The target was a bAvd-like domain-containing protein from Chloroflexota.

Target sequence: MRASSEYIIFPKTHDLVLWLMQTTQHFPRSQRFVMAKRVQDAALDFHDTLIAARKAPAAERERALLRADVALETLRLHLRLCQELHLLTGPQYSHVSALVVEVGKLLGAWRQGKGRRPEVQDHQVTAT

Starting nanobody, numbered sequentially rather than by an antibody scheme: EVQLVESGGGLVQAGGSLRLSCVASGITISGKFMAWYRQPPGNERDWVATISPLSTVYADSVKGRFTVSRDNAKNTLYLQMNSLEPEDTATYYCWDNYSNIWGQGTLVTVSS

Here is the predicted structure of the unmutated complex.
Amino acid sequence: MRASSEYIIFPKTHDLVLWLMQTTQHFPRSQRFVMAKRVQDAALDFHDTLIAARKAPAAERERALLRADVALETLRLHLRLCQELHLLTGPQYSHVSALVVEVGKLLGAWRQGKGRRPEVQDHQVTAT
Amino acid sequence: EVQLVESGGGLVQAGGSLRLSCVASGITISGKFMAWYRQPPGNERDWVATISPLSTVYADSVKGRFTVSRDNAKNTLYLQMNSLEPEDTATYYCWDNYSNIWGQGTLVTVSS
């Protein structure tokens, strides 16, 4: 039995969001309060888009997943800005970039149908 | 006071295995973001792996060969390193993301 991309993406997204909420609290108090908030909002918005995609009817799911992909790209842009502004150390950026790549791969697989839910049956897979 | 103490480094032949330990005190590592980094001789410190509350993530160079884990009862982080290559030669550091505290490091030397 193998886990679907849908099952795996949520724990990883949870960890990504939590890491960002904790790490951005250490940003300098200076004018860059805006950047910490922008990153926090982008991370939470991305998580919201995944929830929306999970709940979307089949006819709407492709569009919902596209919105999730756009939200992830928005987060990636903000993280790149944080690195260029030295708000994240090199090691921190390497970590969060790797996690974003992992989440992006799982989202891509979900969009291609590898993680789609099976049709309704009495049991998920007979090997349950 | 937070302290992280790495151990388990040493000299190993290419293809061999080592298990590194990082004992934490002053913090509880359960449910936290903990990471392994390494600094090859004469180079900058590189990220190796992170263990998070619900998942793990690895640098491409170590994926499939290295495994990070923790024993919450012993408050200890582990790095199991298999199929070691000379390029894995480095001082390995344990890191706590929240406090931004590093350990002193443990040297791993992989000979060909």

Every structure and binding effect described here was computed, not measured.

The N97I mutant, set against the starting design, was predicted to be a much weaker binder. In the nanobody's CDR3 loop, Asn97 had hydrogen-bonded to target Trp19 and Thr23. Isoleucine still lay against Trp19 but could make neither bond, suggesting that nonpolar contact alone was insufficient here.

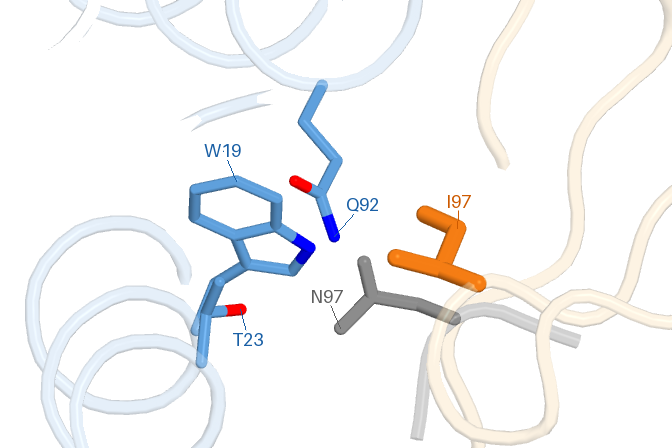
N97I beside target Trp19, Thr23 and Gln92, with the old side chain in gray, the new in orange and target residues in blue. In every panel, a dashed line is a polar contact in that particular model; a bond that most other predictions lack is treated as absent in the text.

With S52A+W95F, predicted binding improved, and this mutant became the running best. In CDR2, Ala52 rested on target Asp15 as serine had. In CDR3, Phe95 gave up tryptophan's contact with target Gln92, while framework Tyr37 lost its hydrogen bond to the backbone of target Pro91. These losses did not explain the gain, and neither mutation could be credited separately.

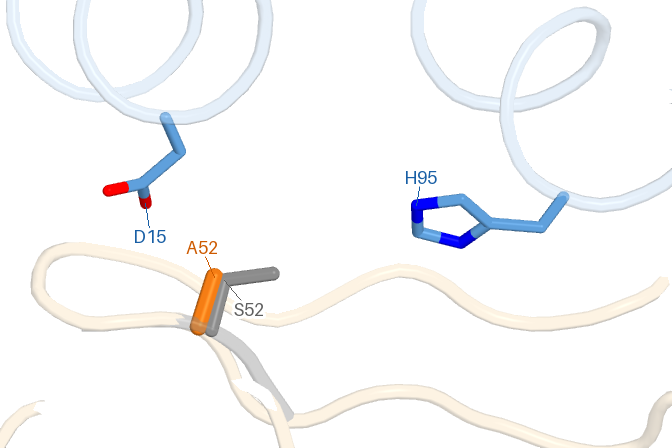
S52A with target Asp15 and His95.

V57F was predicted to lower affinity. The binder's Val57, in CDR2, had touched target Ala98 and Glu102, whereas the larger ring lay against Lys12, Asp15 and Leu99. Framework Lys63 also lost its salt bridge to target Glu102, a cost that may have outweighed the new packing in this setting.

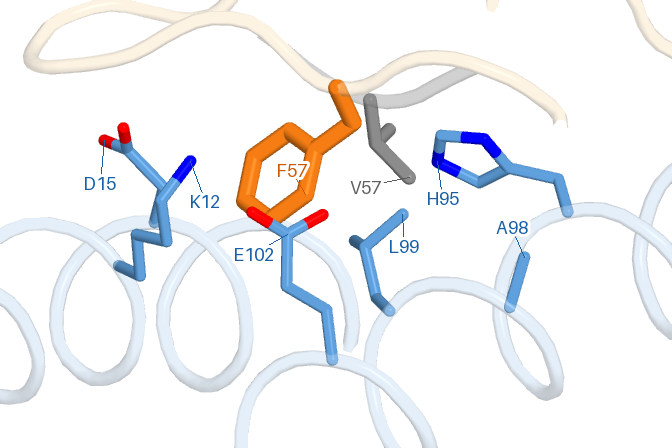
V57F among target Lys12, Asp15, Ala98, Leu99 and Glu102.

For F33P+L54F, the computed outcome was strongly negative. The binder's Phe33, in CDR1, had covered target Asp15, Leu18, Trp19 and Gln22, but proline reached only Trp19. In CDR2, Phe54 lost leucine's contact with target His14, and the Lys63 salt bridge also disappeared. Removing the broad aromatic face at position 33 was a plausible cause, though not an isolated one.

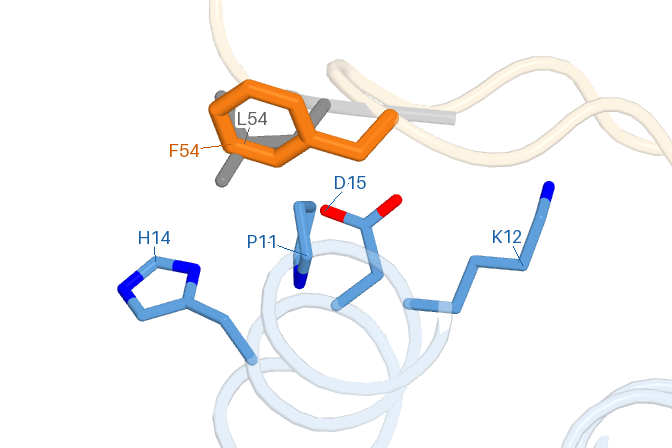
L54F with target Pro11, Lys12, His14 and Asp15.

The P53Y+Y58A mutant was modelled as a far weaker binder than the running best. Both CDR2 residues had only grazed the target. Tyr53 now met target His14 and Leu18 and made a backbone hydrogen bond to Asp15, while Ala58 had no lasting contact and binder Leu54 lost its packing against Asp15. Despite the added contacts, the loop may have needed its rigid proline or the bulk at position 58.

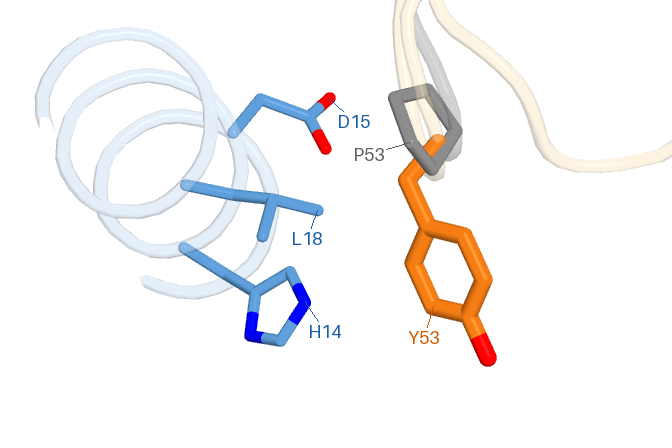
P53Y with target His14, Asp15 and Leu18.

When S55H+T56W was introduced into CDR2, predicted binding worsened. His55 preserved serine's hydrogen bonds to target Asp15 and also reached Leu99. Trp56, however, lost threonine's backbone hydrogen bond to target Lys12 and scarcely met the surface, so its bulk apparently offered little in return.

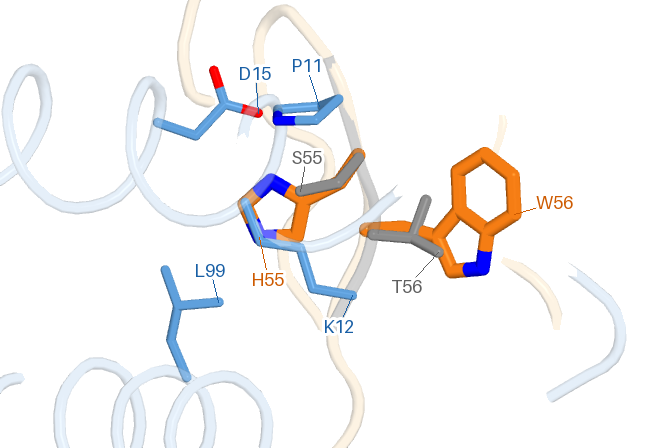
S55H+T56W near target Pro11, Lys12, Asp15 and Leu99.

V57I+Y58V was predicted to preserve affinity, and the running best was retained. Binder Ile57 added target Leu99 to valine's contacts with Ala98 and Glu102, while Val58 made no persistent contact. A tyrosine at position 58 therefore seemed dispensable, at least alongside Ile57.

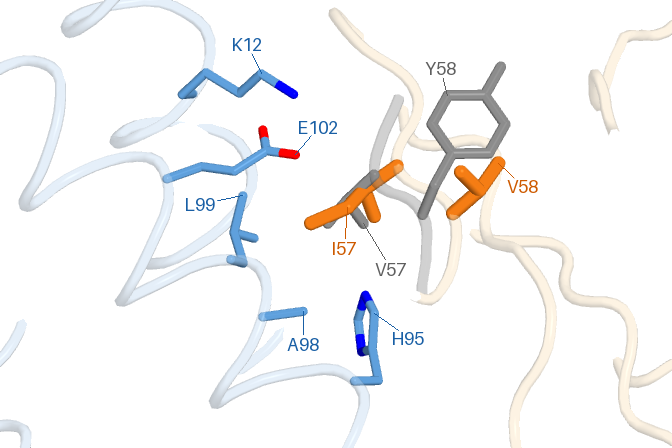
V57I+Y58V near target Ala98, Leu99 and Glu102.

Compared with the running best, T56N+V57K gave a strongly unfavorable prediction. No reliable bound arrangement emerged, so new contacts could not be assigned. A charged lysine may have suited the partly nonpolar patch around target Ala98 poorly, but this remained conjecture.

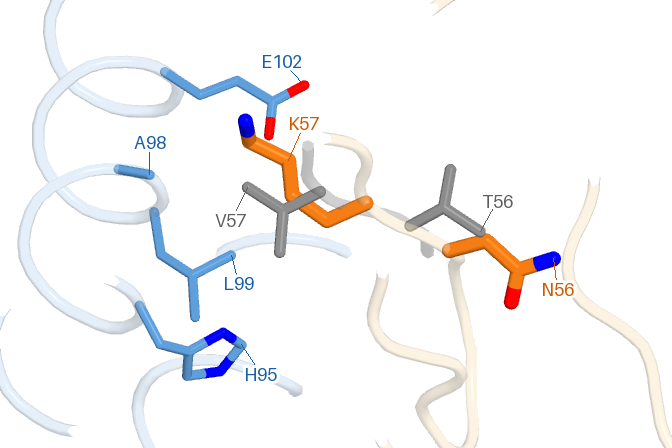
T56N+V57K near target His95, Ala98, Leu99 and Glu102.

The V57F+Y58F+Y98I mutant was predicted to be a stronger binder and became the running best. Binder Phe57 met target Lys12, Asp15 and Leu99 and this time retained Glu102. Phe58 and CDR3 Ile98, like the tyrosines they replaced, only brushed the target.

The nanobody also shifted, losing contacts with target Gln22 and Ser94 but engaging more of its framework. Its Asp60 formed a salt bridge with target Lys105, while its Tyr37 hydrogen-bonded to, and its Trp102 rested on, target Pro91. Since V57F alone had been unfavorable, the gain appeared to depend on one or both accompanying mutations, perhaps through this repositioning.

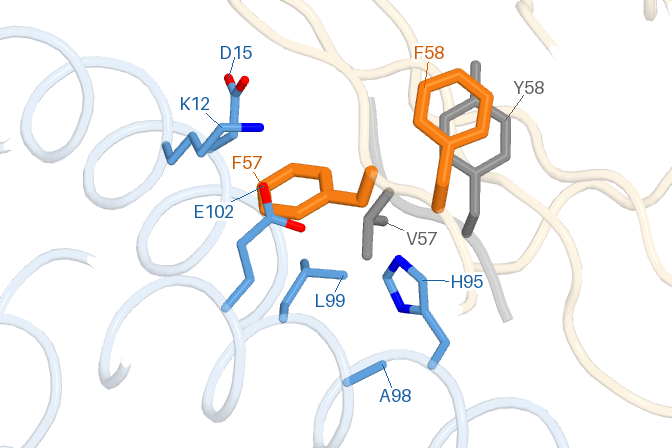
V57F+Y58F among target Lys12, Asp15, Leu99 and Glu102.

With N97T, predicted binding improved, and the mutation was carried forward. By this stage binder Asn97 merely lay against target Trp19. Threonine hydrogen-bonded to Trp19, touched target His95 and made a backbone hydrogen bond to Gln92. Nearby, binder Ile98 and Asn100 gained hydrogen bonds to target Gln92 and Thr89, respectively. Threonine is branched like the earlier isoleucine, so its smaller size and hydroxyl probably made the difference.

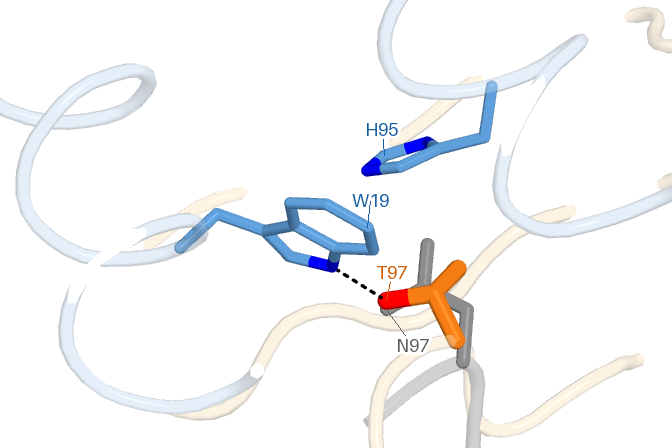
N97T with target Trp19 and His95.

A52G+F95W+I98R was computed to lower affinity. Binder Ile98 had by now settled against target Trp19, Gln22 and Thr23, with a backbone hydrogen bond to Gln92, but arginine only skimmed this surface. Gly52 largely lost contact with target Asp15. Although Trp95 added target Gln92 and His95 to phenylalanine's contact with Pro91, binder Thr97 and Asn100 each lost a hydrogen bond, suggesting a less well seated CDR3.

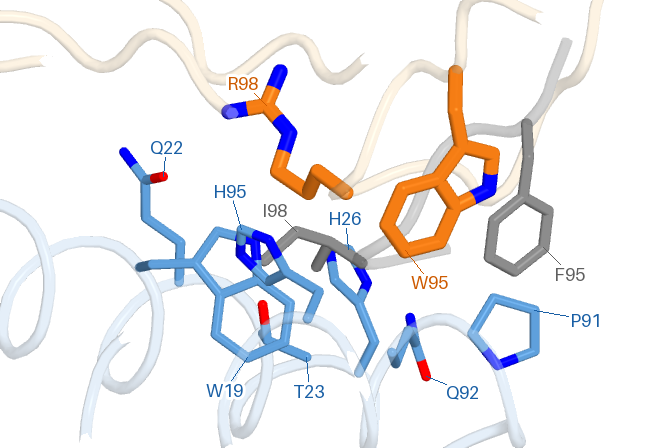
F95W+I98R near target Trp19, Gln22, Thr23, Pro91, Gln92 and His95.

The computed outcome for L54N+F95L was negative. Binder Asn54 gained a hydrogen bond to target Asp15 but gave up leucine's packing against Pro11 and His14. Leu95 no longer held target Pro91, and CDR3 lost hydrogen bonds to Gln92 and Thr89. One new polar bond apparently could not offset losses in two loops.

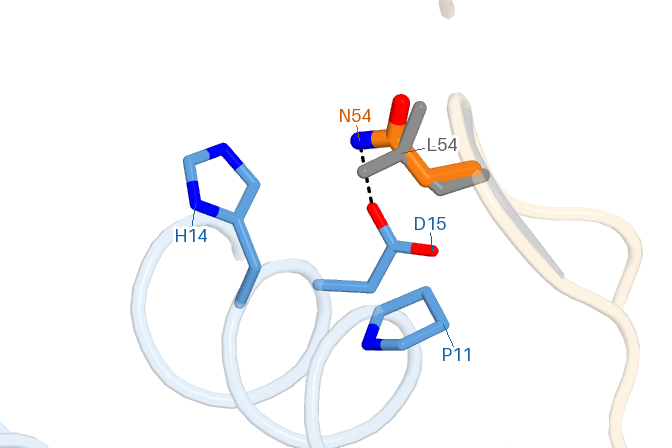
L54N with target Pro11, His14 and Asp15.

The F57V+I98R mutant was predicted to bind more weakly than the running best. Binder Val57 kept target Leu99 and Glu102 but fell short of Lys12, while Arg98 retained only Gln22. Framework Trp47 also lost contact with target His95. Both mutants containing Arg98 thus shed packing at Trp19, though neither tested arginine alone.

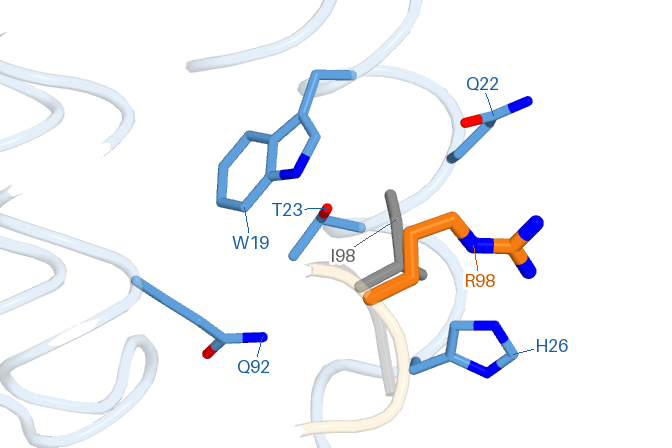
I98R near target Trp19, Gln22, Thr23 and Gln92.

With F33Y+T97R, predicted binding fell sharply. Binder Tyr33 kept phenylalanine's packing and added hydrogen bonds to the target backbone at Asp15 and Trp19. Arg97 bonded to target Gln22 and Thr23 in place of Trp19 and Gln92, while binder Ile98 lost its hold on Trp19 and Gln92, and Phe95 left target Pro91. The long arginine may have unsettled CDR3, although the tyrosine could also have contributed.

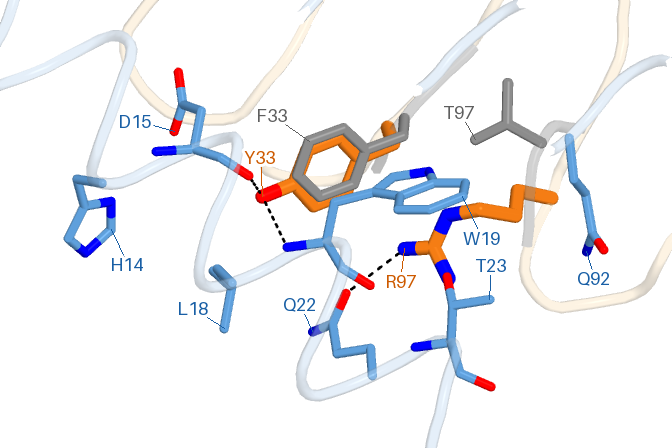
F33Y+T97R among target Asp15, Leu18, Trp19, Gln22, Thr23 and Gln92.

N100Q was predicted to preserve affinity and was not adopted. In CDR3, glutamine kept asparagine's packing against target Thr89 and Gln92 but hydrogen-bonded only to Thr89. Binder Ile98 also lost its backbone bond to Gln92, suggesting that neither lost bond was essential.

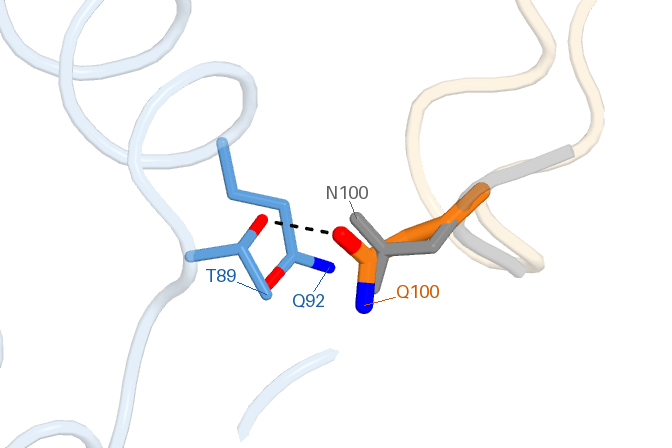
N100Q with target Thr89 and Gln92.

For L54K+T97M, the computed outcome was strongly negative. Binder Lys54 kept target Pro11, His14 and the backbone bond to Asp15, but formed no salt bridge with that aspartate. Met97 packed against target Trp19 and His95 without either of threonine's hydrogen bonds, and binder Ile98 lost its hold on Trp19 and Gln92. This echoed N97I, although the two mutations' effects could not be separated.

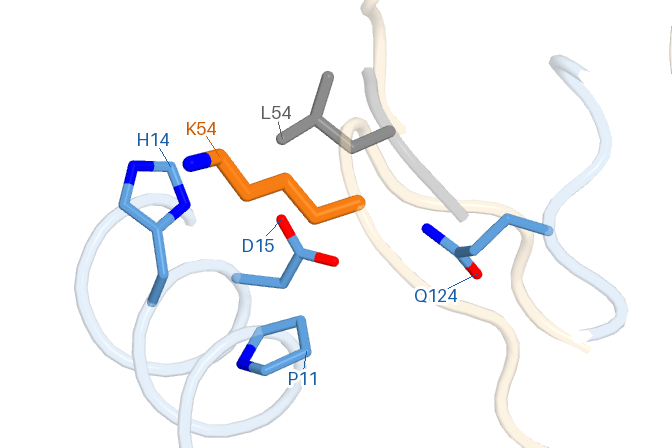
L54K with target Pro11, His14 and Asp15.

The N100R mutant was modelled as roughly equivalent to the running best, which remained unchanged. Arginine lay against target Thr89 and Gln92 but hydrogen-bonded only to Gln92, and binder Ile98 again lost its backbone bond. Position 100 seemed tolerant of polar side chains differing in length and charge.

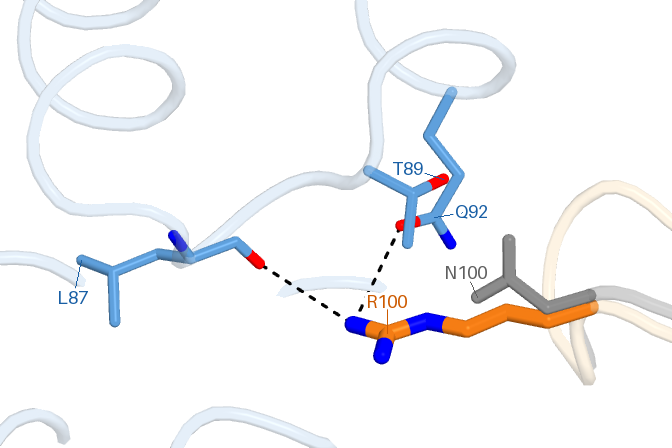
N100R with target Leu87, Thr89 and Gln92.

The best design overall carried S52A+V57F+Y58F+W95F+N97T+Y98I. It was predicted to bind far better than the starting nanobody, with a confidently modelled interface.

Final sequence: EVQLVESGGGLVQAGGSLRLSCVASGITISGKFMAWYRQPPGNERDWVATIAPLSTFFADSVKGRFTVSRDNAKNTLYLQMNSLEPEDTATYYCFDTISNIWGQGTLVTVSS

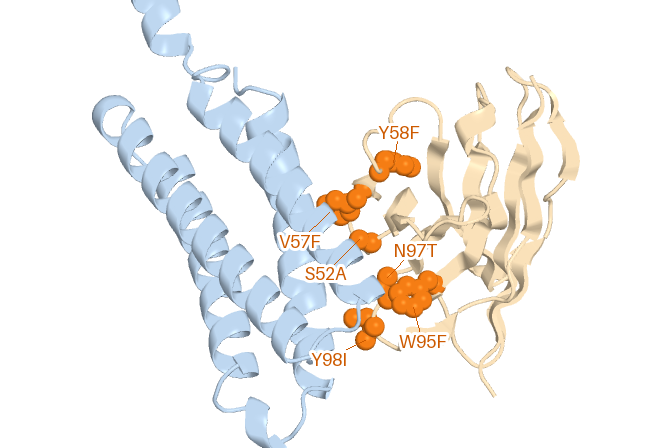
The final complex, with the target in pale blue, the binder in pale orange and side chains differing from the start as orange spheres.

The predictions favored a binder that combined nonpolar packing with a few well-placed hydrogen bonds on this largely helical surface. The clearest preference was for a small polar side chain at binder position 97, where threonine bonded to target Trp19. Around it, the favored design placed Phe33 over target Leu18 and Trp19, Ile98 against Trp19, Gln22 and Thr23, and Phe95 on Pro91, although these choices were tested only in combinations.

In CDR2, the models favored small residues at 52 and 55 beside target Asp15, leucine at 54 against Pro11 and His14, and retention of Pro53 and Thr56. Position 57 suited a hydrophobic side chain near target Leu99, with phenylalanine helpful only in the right context. The framework also carried the interface: its Tyr37 and Trp102 met target Pro91, its Trp47 and the adjoining CDR2 Thr50 met His95, and its Asp60 and Lys63 paired with Lys105 and Glu102. Binder position 100 accepted each polar residue tried.

The predictions argued against large or purely nonpolar residues at binder position 97 and, less directly, against proline at 33, lysine at 57, arginine at 98 and added bulk at 53 or 56. Extra contacts were repeatedly insufficient when they came at the expense of existing ones.